Design review: a nanobody against an Enterococcus PTS sugar transporter

Target, the PTS sugar transporter: MCSILLVCAGGFSTSMLLQKMQKAADEQGVRVQIEACGTGDVSYFKHYNILLLAPQTAHLEEALKEQYHMPILLIDGLDYGSLAGAAVLKKALEKYSE

Starting nanobody: QVQLQESGGGLVQAGDSLRLSCTTSGSTFSTLSMGWFRQAPGEEREFGASIDSGGDTAYADSVKGRFTISRDNAKNTVYLQMNSLKAEDTAVYYCAALEVRRRGGYRFKTYWGQGTQVTVSS

Modelled complex:
């Protein structure tokens, strides 16, 4: 099971992207745990396998890499804007398996 | 619990404009993100537009430049101004409210209205 944490500002786009990512995982028979949080709340979540950054939080990438030493993927602006849940999930799983 | 009531739907001709309204009750409106979704027969409900508590807006590509979402916190109301309507805009339009709780992470709860029919004839 891959545990994914998305760092974002929150809102309908995030809620829909999460739903579409979960739908894609279900259709593929892949077990994932997907949650979202604000930039100040990352430390609340322990033992996540990969951190995803929404485009509006891209400026935090280096600081989060230094603090958490875990795989981090910046979500492509095109994927985020089009709510491409399957594409985002695929890239997350590929990053985790590296 | 948040309750939503849409109004303003109807039958119009292509090229016409129409304004939808949605009034909320049961929660503090100013803290909600509000949105409009639509569903044509046999299709999934799709995102149209949203406006967060700070007034920032987002639109689906299919409606950008033609639709404008706005909110009036004093009236607990969100609006969708639809201009240059096309037959493809025919759908049931649903008002949605997104409640976001921060308990470490975000917890999302979406509330839906009953929907209002918009029909655009040529």
């Amino acid at each position: 099971m891959c545990s994914i944490l998305l760092v974002c500002a929150g809102g309908f786009s995030t809620s829909m992207l999460l739903q579409k990512m979960q739908k894609a995982a279900d259709e593929q028979g892949v077990r994932v745990q997907i949650e979202a949080c604000g930039t100040g709340d990352v430390s609340y979540f322990k033992h996540y396998n990969i951190l995803l950054l929404a485009p509006q939080t891209a400026h935090l990438e280096e600081a989060l890499k230094e603090q958490y030493h875990m795989p981090i993927l910046l979500i492509d602006g095109l994927d985020y804007g089009s709510l491409a849940g399957a594409a985002v999930l695929k890239k997350a799983l590929e990053k985790y398996s590296e | 619990q948040v309750q939503l009531q849409e109004s303003g739907g109807g039958l119009v001709q292509a090229g016409d404009s129409l304004r939808l309204s949605c009034t909320t009750s049961g929660s503090t409106f100013s803290t909600l993100s509000m949105g409009w979704f639509r569903q044509a027969p046999g299709e999934e409900r799709e995102f149209g537009a949203s406006i967060d508590s700070g007034g920032d807006t987002a639109y689906a590509d299919s409606v950008k430049g033609r639709f404008t979402i706005s909110r009036d916190n004093a009236k607990n109301t969100v609006y969708l101004q639809m201009n240059s309507l096309k037959a493809e805009d025919t759908a049931v339009y649903y008002c949605a409210a997104l409640e976001v709780r921060r308990r470490g992470g975000y917890r999302f709860k979406t509330y839906w209205g009953q929907g209002t029919q918009v029909t655009v004839s040529s």

None of these binders has been made or tested, so every structure and binding effect is a computed prediction.

Round 1. Grafting S50R onto the starting design greatly loosens its predicted grip. Binder Ser50, in CDR2, packs against target Phe12, whereas the arginine variant has no reliable pose. A long, charged side chain probably fits poorly beside that aromatic ring. The starting design remains the incumbent.

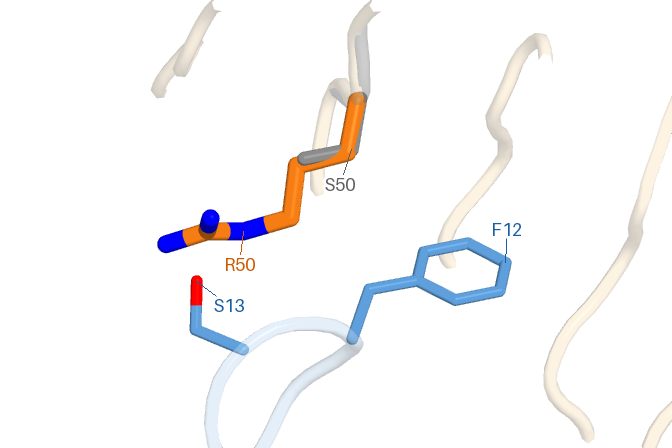
S50R overlaid on the earlier pose, with the old side chain gray, the new one orange, and target Phe12 and Ser13 blue. Throughout, dashed lines are the polar contacts of just the one model drawn; a bond that most other predictions lack is treated as absent in the text.

Round 2. With L98Y and Y106L, both in CDR3, the binder is predicted to bind far less readily. Its Leu98 rests on target Gly11 and Phe12. Its Tyr106 lies against target Cys8 to Gly10 and Ala36 to Gly38, hydrogen bonds to the Cys8 and Ala9 backbone, and pairs main chains with Ala36. The variant cannot be placed confidently. Leucine's inability to make side-chain hydrogen bonds may be responsible, as may the extra bulk at 98.

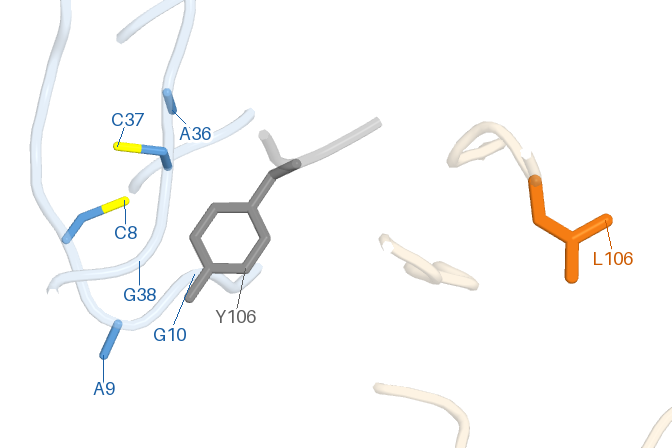
Y106L overlaid on the earlier pose, beside target Cys8 to Gly10 and Ala36 to Gly38.

Round 3. Think of S50G with A97S as a large downgrade to predicted binding. Glycine removes the binder side chain that meets target Phe12 from position 50, while serine adds polarity where Ala97 only grazes that ring. No dependable pose emerges, and either substitution could be the cause.

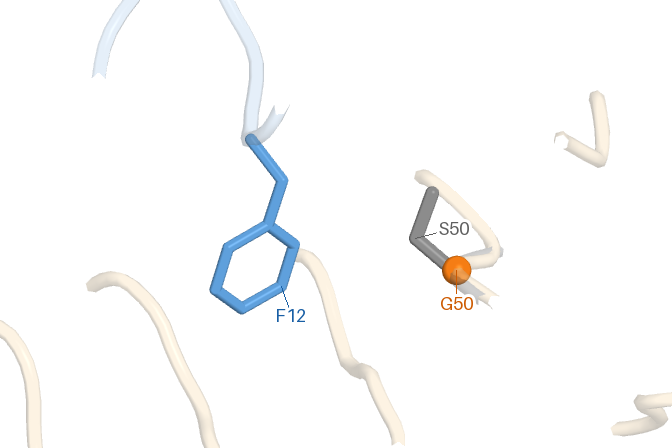
S50G overlaid on the earlier pose, beside target Phe12.

Round 4. In the G35R and S50R variant, the modelled hold on the target is far weaker. Binder Gly35, in CDR1, just reaches target Phe12, so both arginines would plausibly crowd the same ring, though the new geometry is unresolved. S50R is damaging alone, which leaves the effect of G35R unknown.

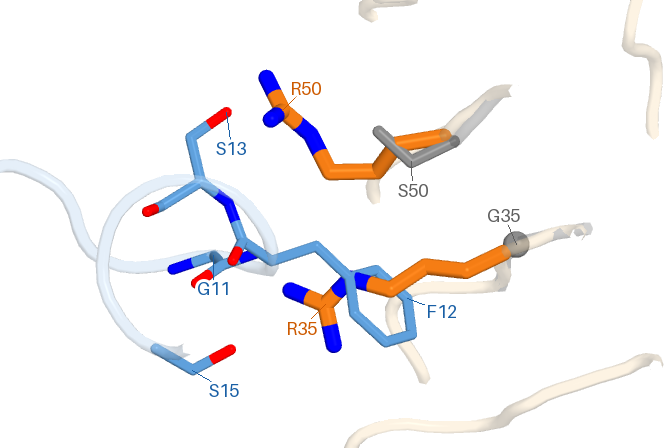
S50R and G35R overlaid on the earlier pose, near target Gly11, Phe12, Ser13 and Ser15.

Round 5. Carrying A97K and G105W, the binder is predicted to underperform the incumbent. In CDR3, Ala97 brushes target Phe12, and Gly105 brushes target Ala36, Cys37 and Phe45. Neither replacement can be located with confidence. The charge at 97 or the bulk at 105 may be hard to accommodate.

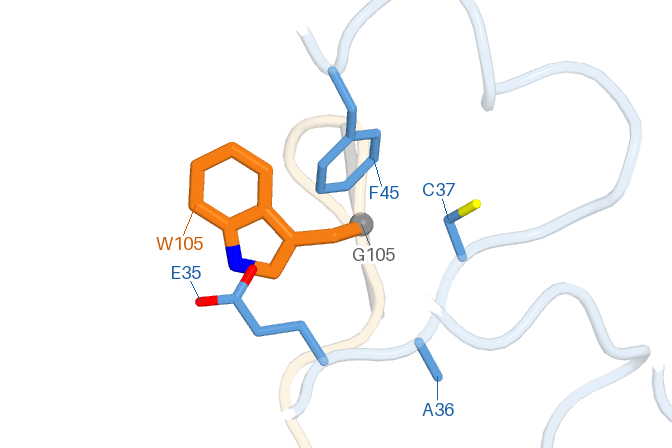
G105W beside target Glu35, Ala36, Cys37 and Phe45.

Round 6. Against the target, the S50F and L98I variant is expected to perform far worse than the incumbent. Both original binder residues pack against target Phe12, with Leu98 also covering Gly11, and the variant has no convincing pose. Both replacements are hydrophobic, which suggests that shape matters here as well as nonpolar surface.

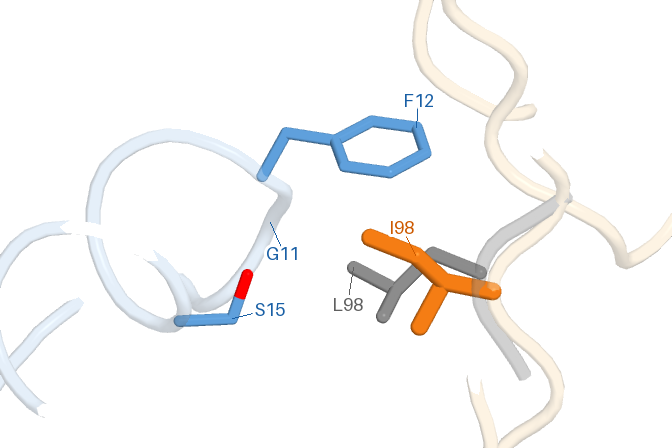
L98I overlaid on the earlier pose, near target Gly11, Phe12 and Ser15.

Round 7. Grafting R103K onto the incumbent sharply loosens its predicted grip. Binder Arg103, in CDR3, has no consistent target contact, and lysine keeps its charge, yet the variant lacks a reliable pose. The contacts do not explain this result.

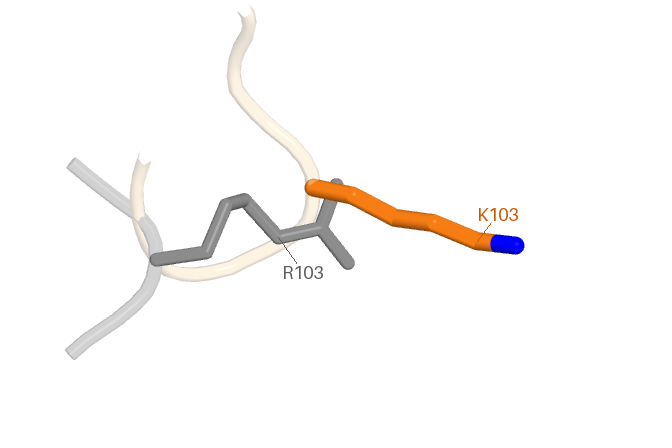
R103K overlaid on the earlier pose, with no target residue close enough to draw.

Round 8. With A58Y and R107K, the binder is predicted to bind more readily, and this variant becomes the incumbent. Position 58, in CDR2, makes no steady contact before or after. In CDR3, Lys107 keeps the salt bridge that arginine makes with target Glu35. These contacts offer no clear reason for the gain, and neither substitution can take sole credit.

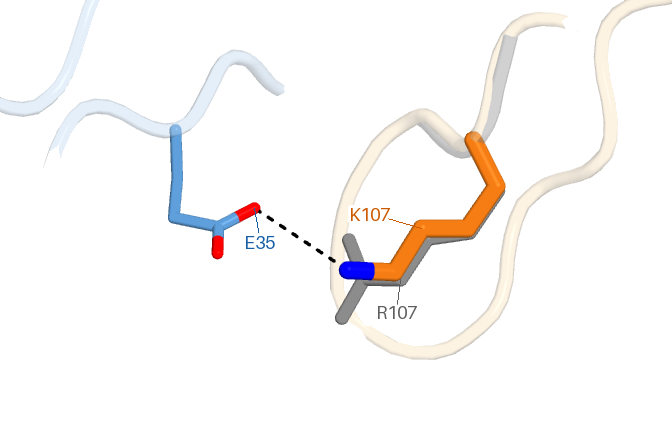
R107K beside target Glu35.

Round 9. Think of S33W with Y106F as a severe downgrade to modelled binding. Binder Ser33, in CDR1, sits against target Phe12, and the incumbent's Tyr106 hydrogen bonds to the backbone of target Cys8, Ala9 and Gly38. The variant's placement is uncertain. Phenylalanine lacks tyrosine's hydrogen-bonding hydroxyl, and tryptophan may crowd Phe12, so either could account for the loss.

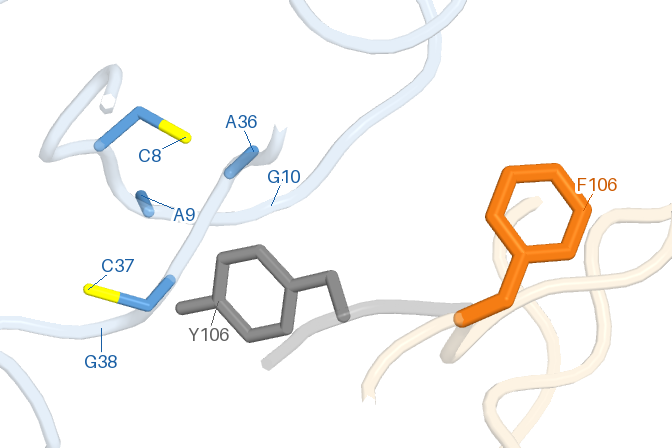
Y106F overlaid on the earlier pose, beside target Cys8 to Gly10 and Ala36 to Gly38.

Round 10. In the A97F variant, the predicted hold is about the same. Like alanine, binder Phe97 only skims target Phe12. Elsewhere, binder Ser33 trades packing on Phe12 for a hydrogen bond to its backbone, while binder Phe47 and Tyr58 pick up target Leu83 and Ser13, respectively. These shifts bring no evident net benefit, and the incumbent keeps Ala97.

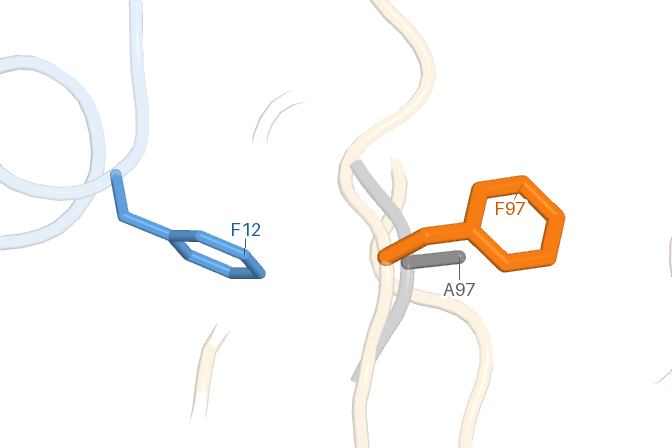
A97F beside target Phe12.

Round 11. Carrying G104R and G105A, the binder is predicted to outperform the incumbent, and both are kept. The two CDR3 glycines make only glancing contact. Now Arg104 packs against target Tyr44 and Phe45, on a helix, and Ala105 against target Glu35 and Phe45. The pair probably helps by covering this aromatic surface, and replacing glycines may also stiffen the loop.

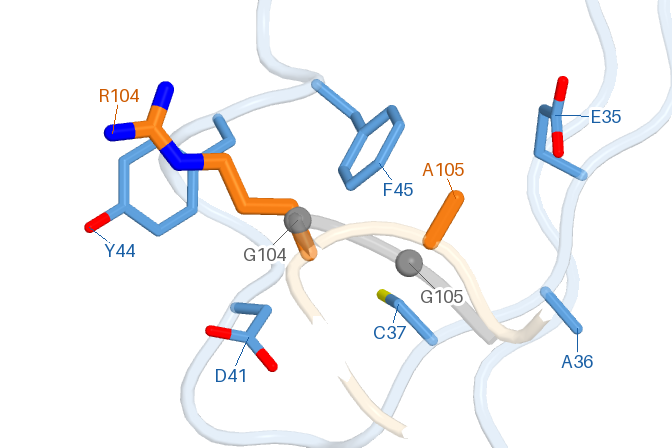
G104R and G105A near target Glu35, Asp41, Tyr44 and Phe45.

Round 12. Against the target, the F108L and T110G variant is expected to fare far worse than the incumbent. In CDR3, Phe108 lies on the target's helical Thr14, Ser15 and Leu18, while Thr110 scarcely reaches target Phe12. With no trustworthy pose, the cause is open: leucine may cover the helix less well, or glycine may loosen the loop.

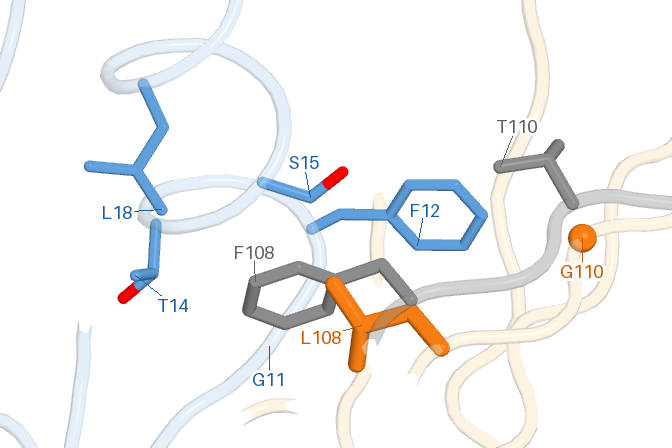
F108L and T110G overlaid on the earlier pose, near target Phe12, Thr14, Ser15 and Leu18.

Round 13. Grafting S33E onto the incumbent improves its predicted grip, and the substitution is carried forward. Where serine packs only against target Phe12, binder Glu33 also meets Gly11 and hydrogen bonds to the Phe12 backbone. Its longer reach likely brings a carboxylate to an exposed amide near the start of the helix, apparently outweighing the lost contact between binder Leu98 and target Ser15.

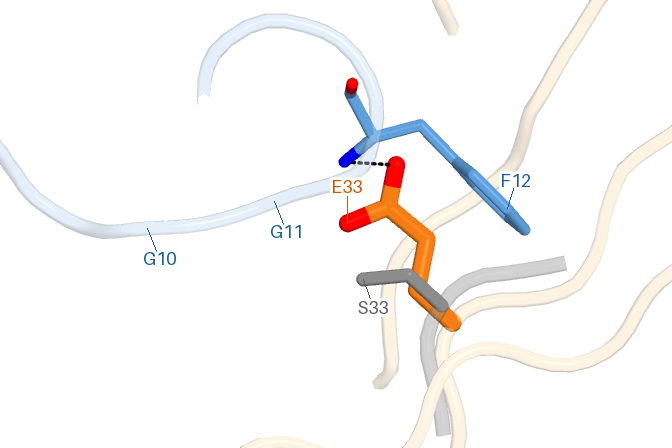
S33E beside target Gly10, Gly11 and Phe12.

Round 14. With E33T and R102F, the binder is predicted to bind far less readily. Its Thr33 still touches target Phe12 but loses the backbone hydrogen bond and Gly11. In CDR3, Arg102 by now only grazes target Ala9, Gly10 and Asp41, and Phe102 grazes just Asp41. Binder Phe108 gains target Gly10, while binder Phe47 loses target Met16. Threonine's short reach is a plausible cause, although losing a positive charge near Asp41 may contribute.

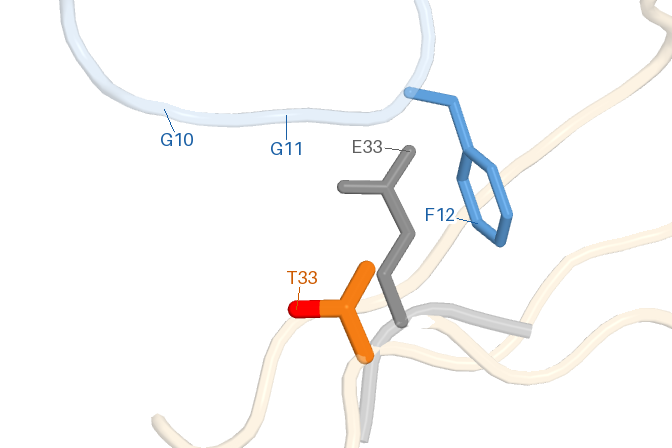
E33T beside target Gly10, Gly11 and Phe12.

Round 15. Think of A105Y with Y106V as a large downgrade to computed binding. Binder Tyr105 keeps alanine's contacts with target Glu35 and Phe45 and adds a hydrogen bond to Tyr48. Binder Val106 retains the main-chain pairing with target Ala36 and packing on Ala36 and Cys37, but loses tyrosine's other hydrogen bonds and packing. Binder Phe108 gains target Gly10, while binder Glu33 and Phe47 lose target Gly11 and Met16, respectively. The additions seem unable to replace what Tyr106 supplies.

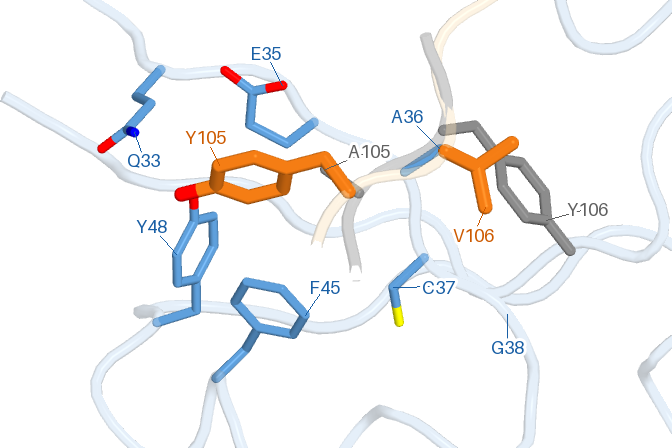
Y106V and A105Y near target Glu35 to Gly38, Phe45 and Tyr48.

Round 16. In the S50D and L98T variant, the predicted hold is far weaker. Binder Ser50 and Leu98 both border target Phe12, and no credible pose remains once they change. Aspartate may bury a charge against the ring, while threonine offers less nonpolar surface than leucine.

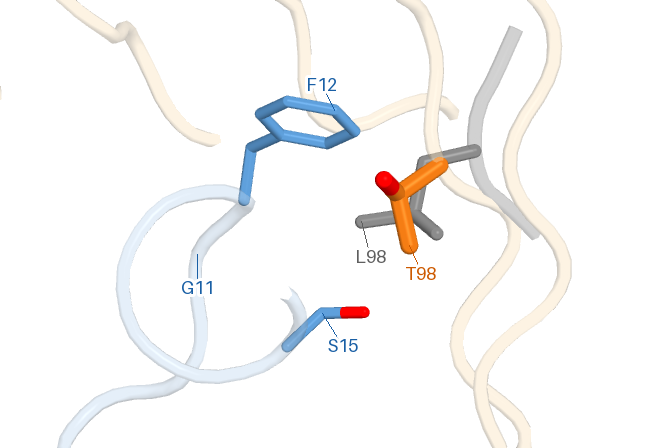
L98T near target Gly11, Phe12 and Ser15.

The best design is the incumbent from round 13, carrying S33E, A58Y, G104R, G105A and R107K. It has a confidently modelled interface and is predicted to bind far better than the start.

Final sequence: QVQLQESGGGLVQAGDSLRLSCTTSGSTFSTLEMGWFRQAPGEEREFGASIDSGGDTYYADSVKGRFTISRDNAKNTVYLQMNSLKAEDTAVYYCAALEVRRRRAYKFKTYWGQGTQVTVSS

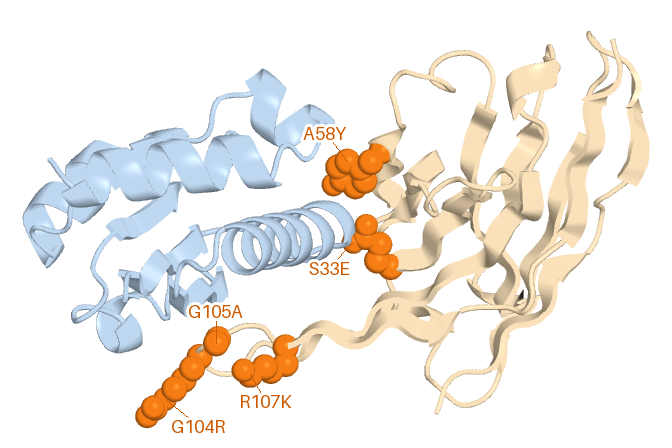
The final complex, with the target pale blue, the binder pale orange, and side chains that differ from the start as orange spheres.

The predictions favor a binder that surrounds target Phe12 with small residues (Ser50, Ala96) and hydrophobic ones (Phe37, Leu98), while Glu33 reaches its backbone. Framework Phe37 and Phe47 cover target Met16. Along CDR3, they favor Tyr106 for its ring and hydrogen bonds, Arg104 with Ala105 against target Tyr44 and Phe45, a positive charge at 107 facing target Glu35, and Phe108 against the helix bearing target Leu18.

They argue directly against arginine at binder position 50 and, for unclear reasons, lysine at 103. Every variant that alters binder Ser50, Leu98, Tyr106 or Phe108 is predicted to be far worse, so these are best preserved, although most of that evidence comes from paired substitutions.